The starting design is an antibody Fv modelled against a riboflavin biosynthesis reductase from Halalkalibacterium halodurans, possibly just one domain of that enzyme. All structures and outcomes here are computed, and none has been measured.

Target: MLFPYKSAQRKIAMGLISFMPKEKEIKKLQKTIDLYEKETEWELFLWKVEDDYVAVIGVCHLANGDAELHHLGVNPSFRQEGLGKRLIEEVKRRLEGRLLPTKETRAFFDVCQDD

Starting design: VH: QVQLVQSGAEVKKPGSSVKVSCKASGGTLSNYYVSWVRQAPGQGLEWMGGIEVEYGEANYAQKFQGRVTITADESTSTAYMELSSLRSEDTAVYYCARINWLRFSAGMRVWGQGTTVTVSS VL: QSVLTQPPSVSEAPRQRVTISCSGSSSNMGNASINWYQQLPGKAPKLLIYYNSKRPSGVSDRFSGSKSGTSASLAISGLQSEDEADYYCAAADKSLGTIVFGGGTQLTVL

Predicted complex (target, then binder):
């Protein structure tokens, strides 16, 4: 189930974001999580299975009502269950506009566009 | 075109409870956080709490913690606010409003018409 | 009790500009998104400004918002008699999932 990020979950959210190639360094991770905590247009969400947070999805809302997909991290133990696609679909379902890929998420996003 | 339709006015005695309903018409509550805001006569707006409808998880303002219970029934697109141990200062208009769950900070865009609760002996 | 401070009332002549202030602390406004609501007599509140300065569709560009640090303001230009209302700022804390209103400001157009 998809939940809004709360600052109490900082450490686990950073861990999930670190599954992305460009988010491996601790200083970069700290800047990324600070961005989601400080900036109004940047929203981070966690996916919970029972008591465990197993995935993270981060977006930046645009002025026209669209949103950019900036982060998607899935715990390796859950990757074969289509969880990345499900996170994208749940965000799309709740947006008034379109969800757009970024350079960092293009590959994930393009795979999820296939039926 | 979505409307939030609230239950009718209530007159209550001190020490009793009140439960106000808020039903979505022409839309859904499933993707929304439903917020409850009250306004005593001649006073300002006061946030009481709210609920993430899909998950049934509620947050409460500290002032109301322990006296307010906010629930939702997703299948009927209805949210509820129950305030217990009523006092005369709980006399107010009670509003529901919804917030897009993905954009919590984007504000309350759709409001109910308000429900007047009068607490008198 | 409100934790955001607004003046209780402001007044200004028709066609002029008025500014309504909203101030808080670093803990409740420093990283918060400020929304503004208009409440006409006997009506439910209406969203005027979100994300500090954005207008929803259908809100006149006579209304503008800004935020700097622990202060925010709503400006209304070209004042009209129908602008007489109560105005509330609100701070939304997405990390806690909470909302706090200011005390409200009664605007009179004289």
């Amino acid at each position: 189930m998809l939940f809004p990020y709360k600052s109490a979950q900082r450490k686990i959210a950073m861990g999930l974001i670190s599954f992305m190639p460009k988010e491996k360094e601790i200083k970069k991770l700290q800047k990324t999580i600070d961005l989601y905590e400080k900036e109004t247009e940047w929203e981070l969400f966690l996916w919970k299975v029972e008591d465990d947070y197993v995935a993270v999805i981060g977006v930046c809302h645009l002025a026209n009502g669209d949103a950019e997909l900036h982060h998607l991290g899935v715990n390796p133990s859950f990757r074969q269950e289509g969880l990345g696609k499900r996170l994208i679909e749940e965000v799309k379902r709740r947006l008034e506009g379109r969800l757009l890929p970024t350079k960092e998420t293009r590959a994930f996003f393009d795979v999820c566009q296939d039926d | 075109q979505v409307q939030l339709v609230q239950s009718g006015a209530e007159v209550k005695k001190p020490g009793s409870s009140v439960k106000v309903s808020c039903k979505a018409s022409g839309g859904t509550l499933s993707n929304y956080y439903v917020s409850w805001v009250r306004q005593a006569p001649g006073q300002g707006l006061e946030w009481m709490g709210g609920i993430e409808v899909e998950y049934g998880e509620a947050n409460y303002a500290q002032k109301f913690q322990g006296r307010v219970t906010i629930t939702a029934d997703e299948s009927t697109s209805t949210a509820y606010m129950e305030l217990s141990s009523l006092r005369s200062e709980d006399t107010a208009v009670y509003y529901c409003a919804r917030i897009n769950w993905l954009r919590f900070s984007a504000g309350m865009r759709v409001w109910g018409q308000g429900t007047t609760v009068t607490v008198s002996s | 009790q409100s934790v955001l401070t607004q003046p209780p009332s402001v007044s200004e002549a028709p066609r002029q500009r008025v500014t309504i202030s909203c101030s808080g602390s670093s803990s409740n406004m420093g990283n918060a998104s400020i929304n503004w609501y208009q409440q006409l007599p006997g009506k439910a509140p209406k969203l005027l400004i979100y994300y500090n300065s954005k207008r929803p569709s259908g809100v006149s560009d006579r209304f503008s918002g800004s935020k700097s640090g622990t202060s925010a303001s709503l400006a209304i230009s070209g004042l009209q008699s129908e602008d007489e209302a109560d105005y509330y700022c609100a701070a939304a804390d997405k990390s806690l999932g909470t909302i706090v209103f200011g005390g409200g400001t009664q605007l009179t157009v004289l």

Numbering runs sequentially along each chain, and residues without a VH or VL label are the target's. In CDR-H3, VH W101 rests against L2, F3, P4, F45 and R94, while VH L102 nestles among F45, V91, R94 and L95. Nearby, VH E54 forms salt bridges with the helix residues R93 and R94. The light chain lies over T40 and E41, and VL K94 pairs with E43.

Q: VL S95, in CDR-L3, only brushes Y5, K6 and S7. What does VL S95E do?

A: The mutant comes out far ahead in the prediction and becomes the best design so far. The glutamate lies against K6 and hydrogen-bonds to both the side chain and backbone of S7, while its own backbone bonds to K6. Its greater reach probably turns a glancing contact into an anchor on this loop, outweighing some packing lost by VH Y55.

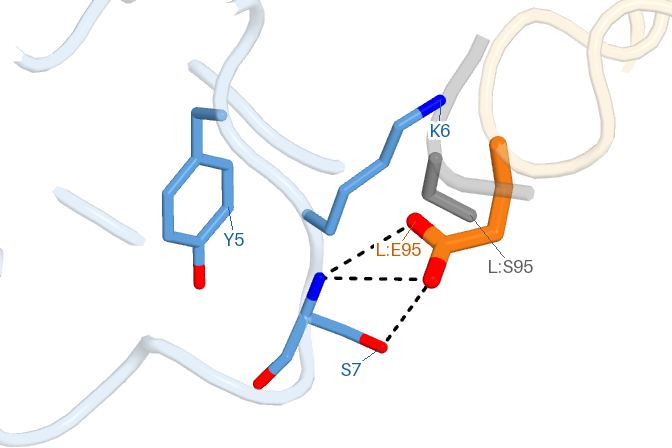
VL S95E beside target Y5, K6 and S7, with the old side chain gray, the new one orange and target residues blue. These views use one predicted model apiece and draw its polar contacts as dashes; the text counts only contacts that most of the models share.

Q: VH Y55 touches M1 and hydrogen-bonds to R94 and the L2 backbone, while VL Y51 covers T40 and E41. How do VH Y55N and VL Y51L fare together?

A: The pair is predicted to be harmful and is dropped. The asparagine loses those hydrogen bonds and just grazes M1 and F3, and the leucine keeps T40 but not E41. Both smaller side chains seem to fall short, though either could be responsible.

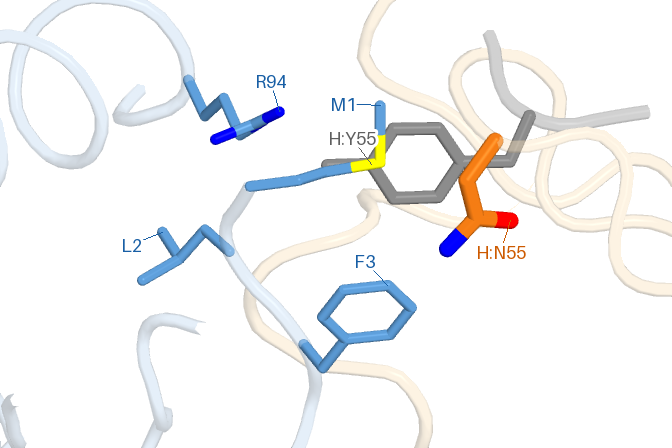
VH Y55N with target M1, L2, F3 and R94.

Q: VL Y50, a framework residue, skims A63, and VL E95 holds K6 and S7. What happens with VL Y50Q plus VL E95R?

A: This mutant is predicted to destabilize the complex greatly. The glutamine finds no lasting contact, and the arginine gives up the hydrogen bonds to the loop, only brushing K6, S7 and E37. A positive charge beside K6 is a plausible cause, but the framework replacement may contribute.

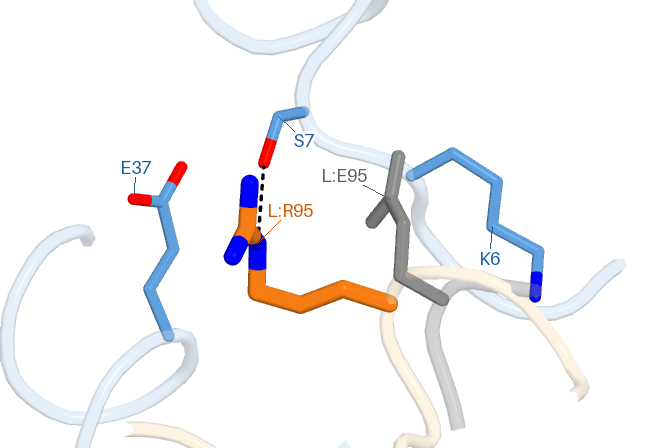
VL E95R near target K6, S7 and E37.

Q: VL K54, in CDR-L2, scarcely reaches E41, and VL I99, in CDR-L3, has no consistent target contact. What about VL K54R with VL I99W?

A: Together they are expected to help, and both join the best design so far. The arginine lies against E41 and A63, forms a salt bridge with E41 and hydrogen-bonds to the H61 backbone. Its broad guanidinium group offers a likely explanation. The tryptophan makes no steady contact with the target, but an indirect effect cannot be excluded.

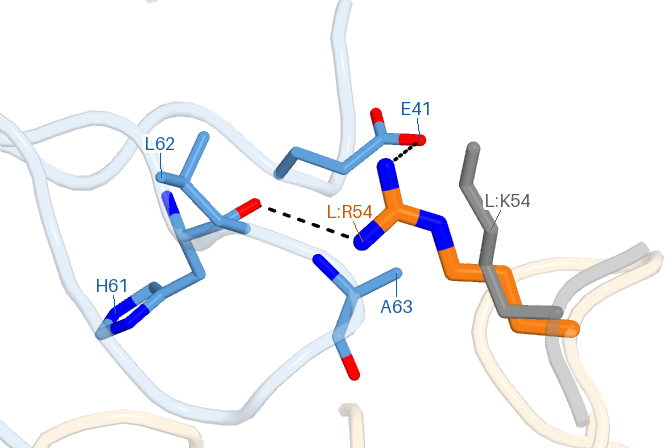
VL K54R among target E41, H61, L62 and A63.

Q: VH Y55 meets M1, the L2 backbone and R94, and VH R103 leans on H61. Where do VH Y55K and VH R103S lead?

A: The combination is predicted to stabilize the complex, so both are carried forward. The lysine lies along M1 and F3 and keeps the L2 backbone bond, though not the bond to R94. The serine still touches H61, and VL R54 loses its salt bridge to E41. Lysine's length may preserve what asparagine could not, but the contacts do not show which replacement brings the gain.

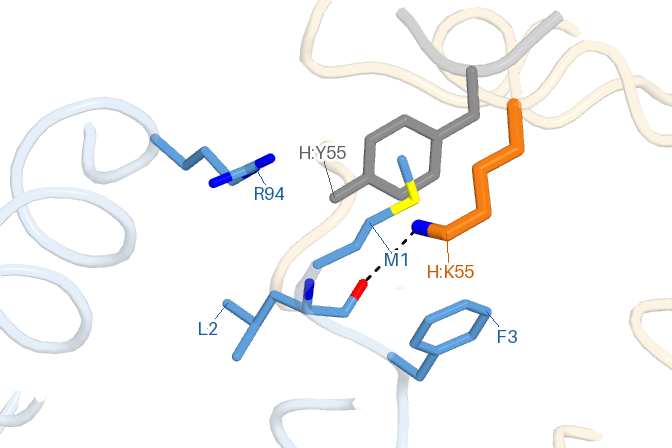
VH Y55K with target M1, L2, F3 and R94.

Q: VH F104, in CDR-H3, makes only a faint contact with E43. What follows from VH F104L?

A: The prediction puts it far behind. Leucine is just as marginal at E43, while VH L102 loses contact with V91 and VL Y51 gains H61. The ring may support the shape of CDR-H3, since its direct contact hardly explains such an effect.

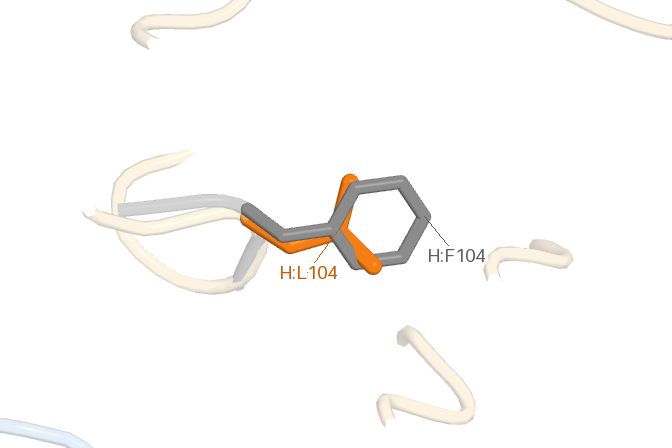
VH F104L, with no target residue near enough to be drawn.

Q: VL Y51, in CDR-L2, rests on T40 and E41. What does removing its hydroxyl with VL Y51F do?

A: It is predicted to be harmless, with no clear gain, so tyrosine stays. Phenylalanine keeps T40 and E41 and also touches H61. The ring appears to do the work here.

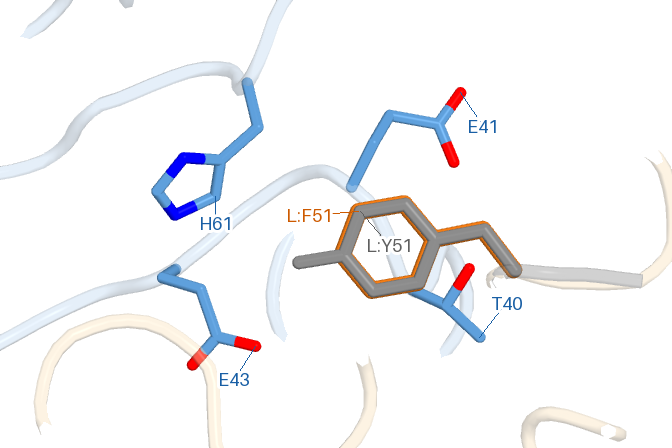
VL Y51F with target T40, E41, E43 and H61.

Q: VH F104 sits at the fringe of E43. How does the branched side chain of VH F104I fare?

A: This replacement is expected to hurt and is left out. Isoleucine has no persistent target contact. The interface again offers little explanation, but both aliphatic mutants fit a structural role for the ring.

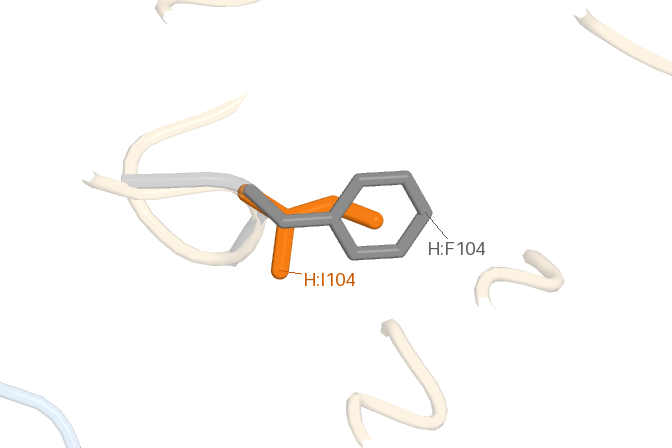
VH F104I, with no target residue within drawing range.

Q: VH L102 sits among F45, V91, R94 and L95, with its backbone bonded to H61. VL R54 now touches L62 and A63 and bonds to the H61 backbone. What comes of VH L102F with VL R54Y?

A: The mutant comes out behind in the prediction. Phenylalanine keeps leucine's neighbours and adds packing with V59 and H61, but loses the backbone hydrogen bond. Tyrosine retains arginine's contacts and also leans on H61. Meanwhile, VH N31 slips off R94 and VH S103 off H61. The rings may crowd this area, though their effects cannot be separated.

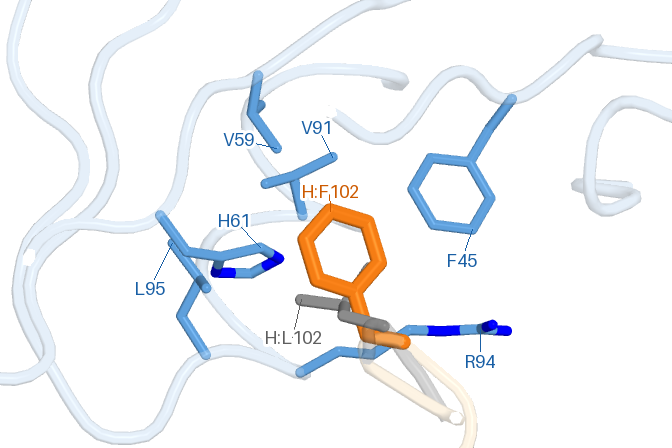
VH L102F among target F45, V59, H61, V91, R94 and L95.

Q: VH L102 occupies its largely hydrophobic pocket, and VL Y51 covers T40 and E41. What if VH L102F is paired with VL Y51Q?

A: These replacements are predicted to be very harmful. Phenylalanine again touches more of the target while losing the backbone bond to H61, and glutamine keeps only T40. Losing the VL ring may compound a poor fit in the pocket, but neither replacement is tested alone.

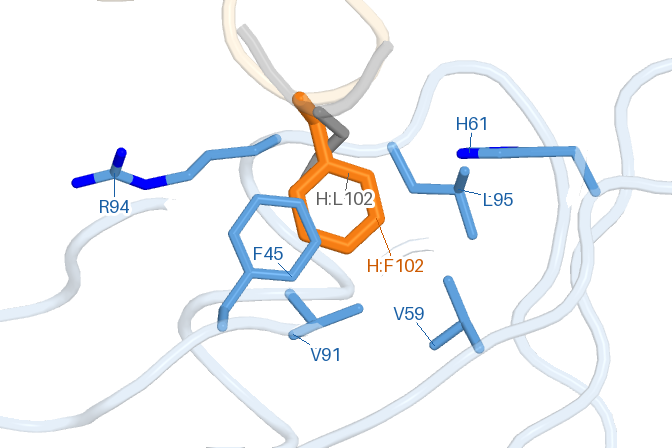
VH L102F, from the mutant with VL Y51Q, beside target F45, V59, H61, V91, R94 and L95.

Q: VH E54 pairs with R93 and R94, and VH L102 contacts F45, H61, V91, R94 and L95. What is the effect of VH E54L with VH L102N?

A: The pair is expected to hurt badly. The mutant cannot be placed reliably on the target, so its contacts are unknown. Removing the acid beside the arginines and putting a polar amide into a greasy pocket are both plausible causes.

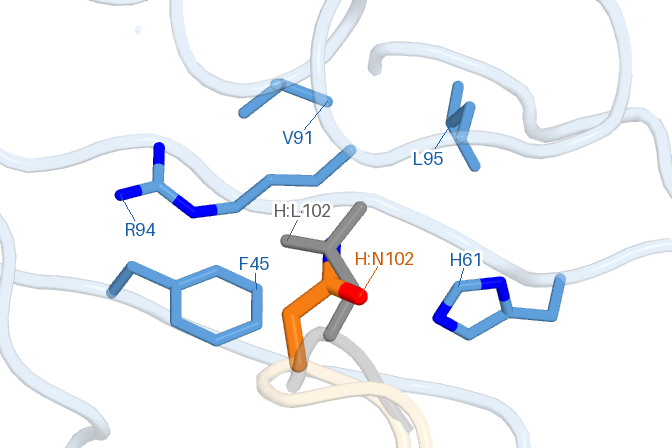
VH L102N laid onto the earlier design's pose, with target F45, H61, V91, R94 and L95.

Q: VL Y51 lies over T40 and the acidic E41. How does VL Y51K do there?

A: It is predicted to destabilize the complex severely. Lysine does form a salt bridge with E41 and a hydrogen bond to the T40 backbone, and VL R54 regains its own bridge to E41. However, VL R54 loses the H61 backbone, VH L102 loses V91, and VL K94 loses a backbone bond to K6. The flat ring may steady the wider interface in a way that charge pairing cannot.

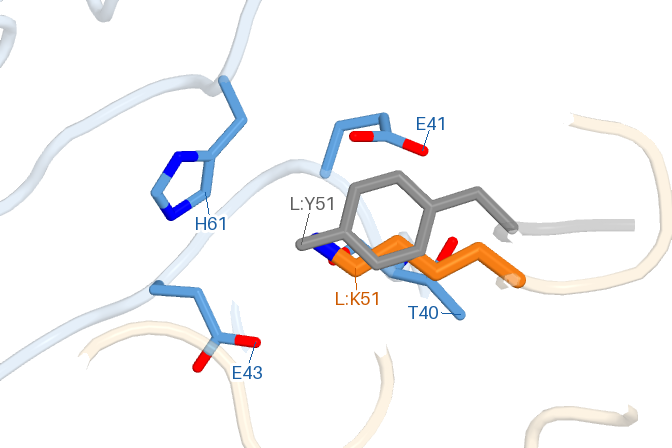
VL Y51K with target T40, E41, E43 and H61.

Q: VL N31, in CDR-L1, rests against K38. What does the longer amide of VL N31Q bring?

A: The mutant comes out about level in the prediction and is not kept. Glutamine leaves K38 and merely grazes T40, suggesting that the K38 contact contributes little.

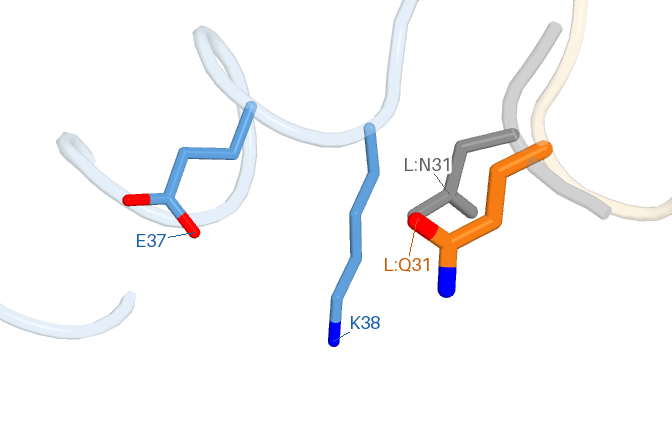
VL N31Q near target E37 and K38.

Q: VH N100, in CDR-H3, hydrogen-bonds to the R94 backbone. What happens with VH N100E?

A: This one falls far behind in the prediction, and no trustworthy binding pose emerges. Asparagine's amide can donate a hydrogen bond to a backbone carbonyl, which a charged glutamate cannot. That loss, perhaps with repulsion from nearby E96, is a likely reason.

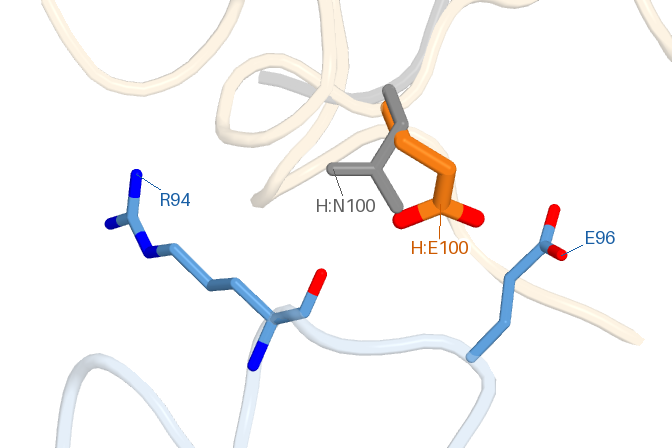
VH N100E with target R94 and E96.

Q: VH N31, in CDR-H1, hydrogen-bonds to R93 and touches R94. How does VH N31Y compare?

A: It is predicted to make little difference, and asparagine stays. Tyrosine lies against both arginines without the hydrogen bond, so packing may compensate for the lost polar contact.

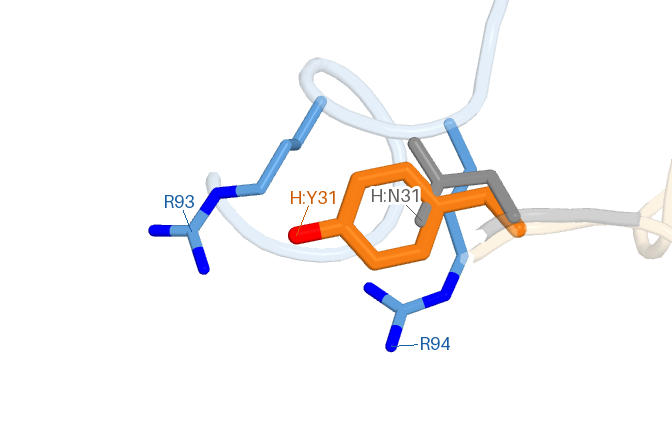
VH N31Y beside target R93 and R94.

The best design overall carries VL S95E, VL K54R, VL I99W, VH Y55K and VH R103S. It comes out far ahead of the start in the prediction, with a confidently modelled interface.

Final design: VH: QVQLVQSGAEVKKPGSSVKVSCKASGGTLSNYYVSWVRQAPGQGLEWMGGIEVEKGEANYAQKFQGRVTITADESTSTAYMELSSLRSEDTAVYYCARINWLSFSAGMRVWGQGTTVTVSS VL: QSVLTQPPSVSEAPRQRVTISCSGSSSNMGNASINWYQQLPGKAPKLLIYYNSRRPSGVSDRFSGSKSGTSASLAISGLQSEDEADYYCAAADKELGTWVFGGGTQLTVL

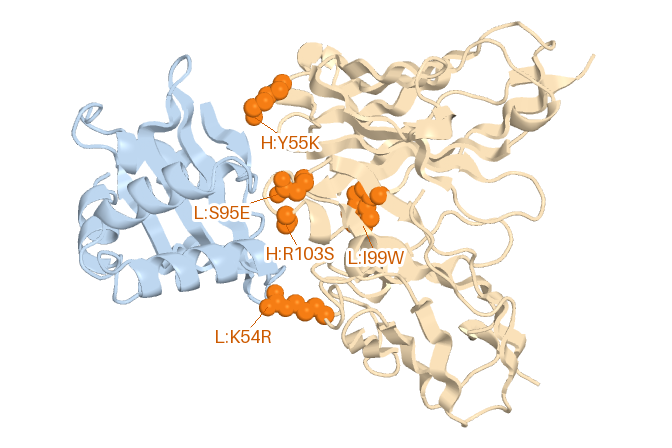
The whole final complex, with the target pale blue, the binder pale orange and side chains that differ from the start shown as orange spheres.

For this target, the predictions favor a hydrophobic core formed by VH W101, which is never varied, and VH L102 around F45. Beside it, they favor designs with an acid at VH 54 facing R93 and R94, asparagine at VH 100 for the R94 backbone, and an aromatic ring at VH 104. On the light chain, the clearest gain is glutamate at VL 95 against K6 and S7, and VL 51 does best with tyrosine or phenylalanine over T40 and E41. Arginine at VL 54 and lysine at VH 55 both reach the target's backbone, though each arrives with a second replacement. VH 31 and VL 31 tolerate the replacements tried.

The predictions argue against glutamate at VH 100, aliphatic residues at VH 104 and lysine at VL 51. On evidence from paired replacements only, they also discourage arginine at VL 95 and a larger or polar residue at VH 102. An added contact or salt bridge is not enough to expect tighter binding when it costs the interactions around it.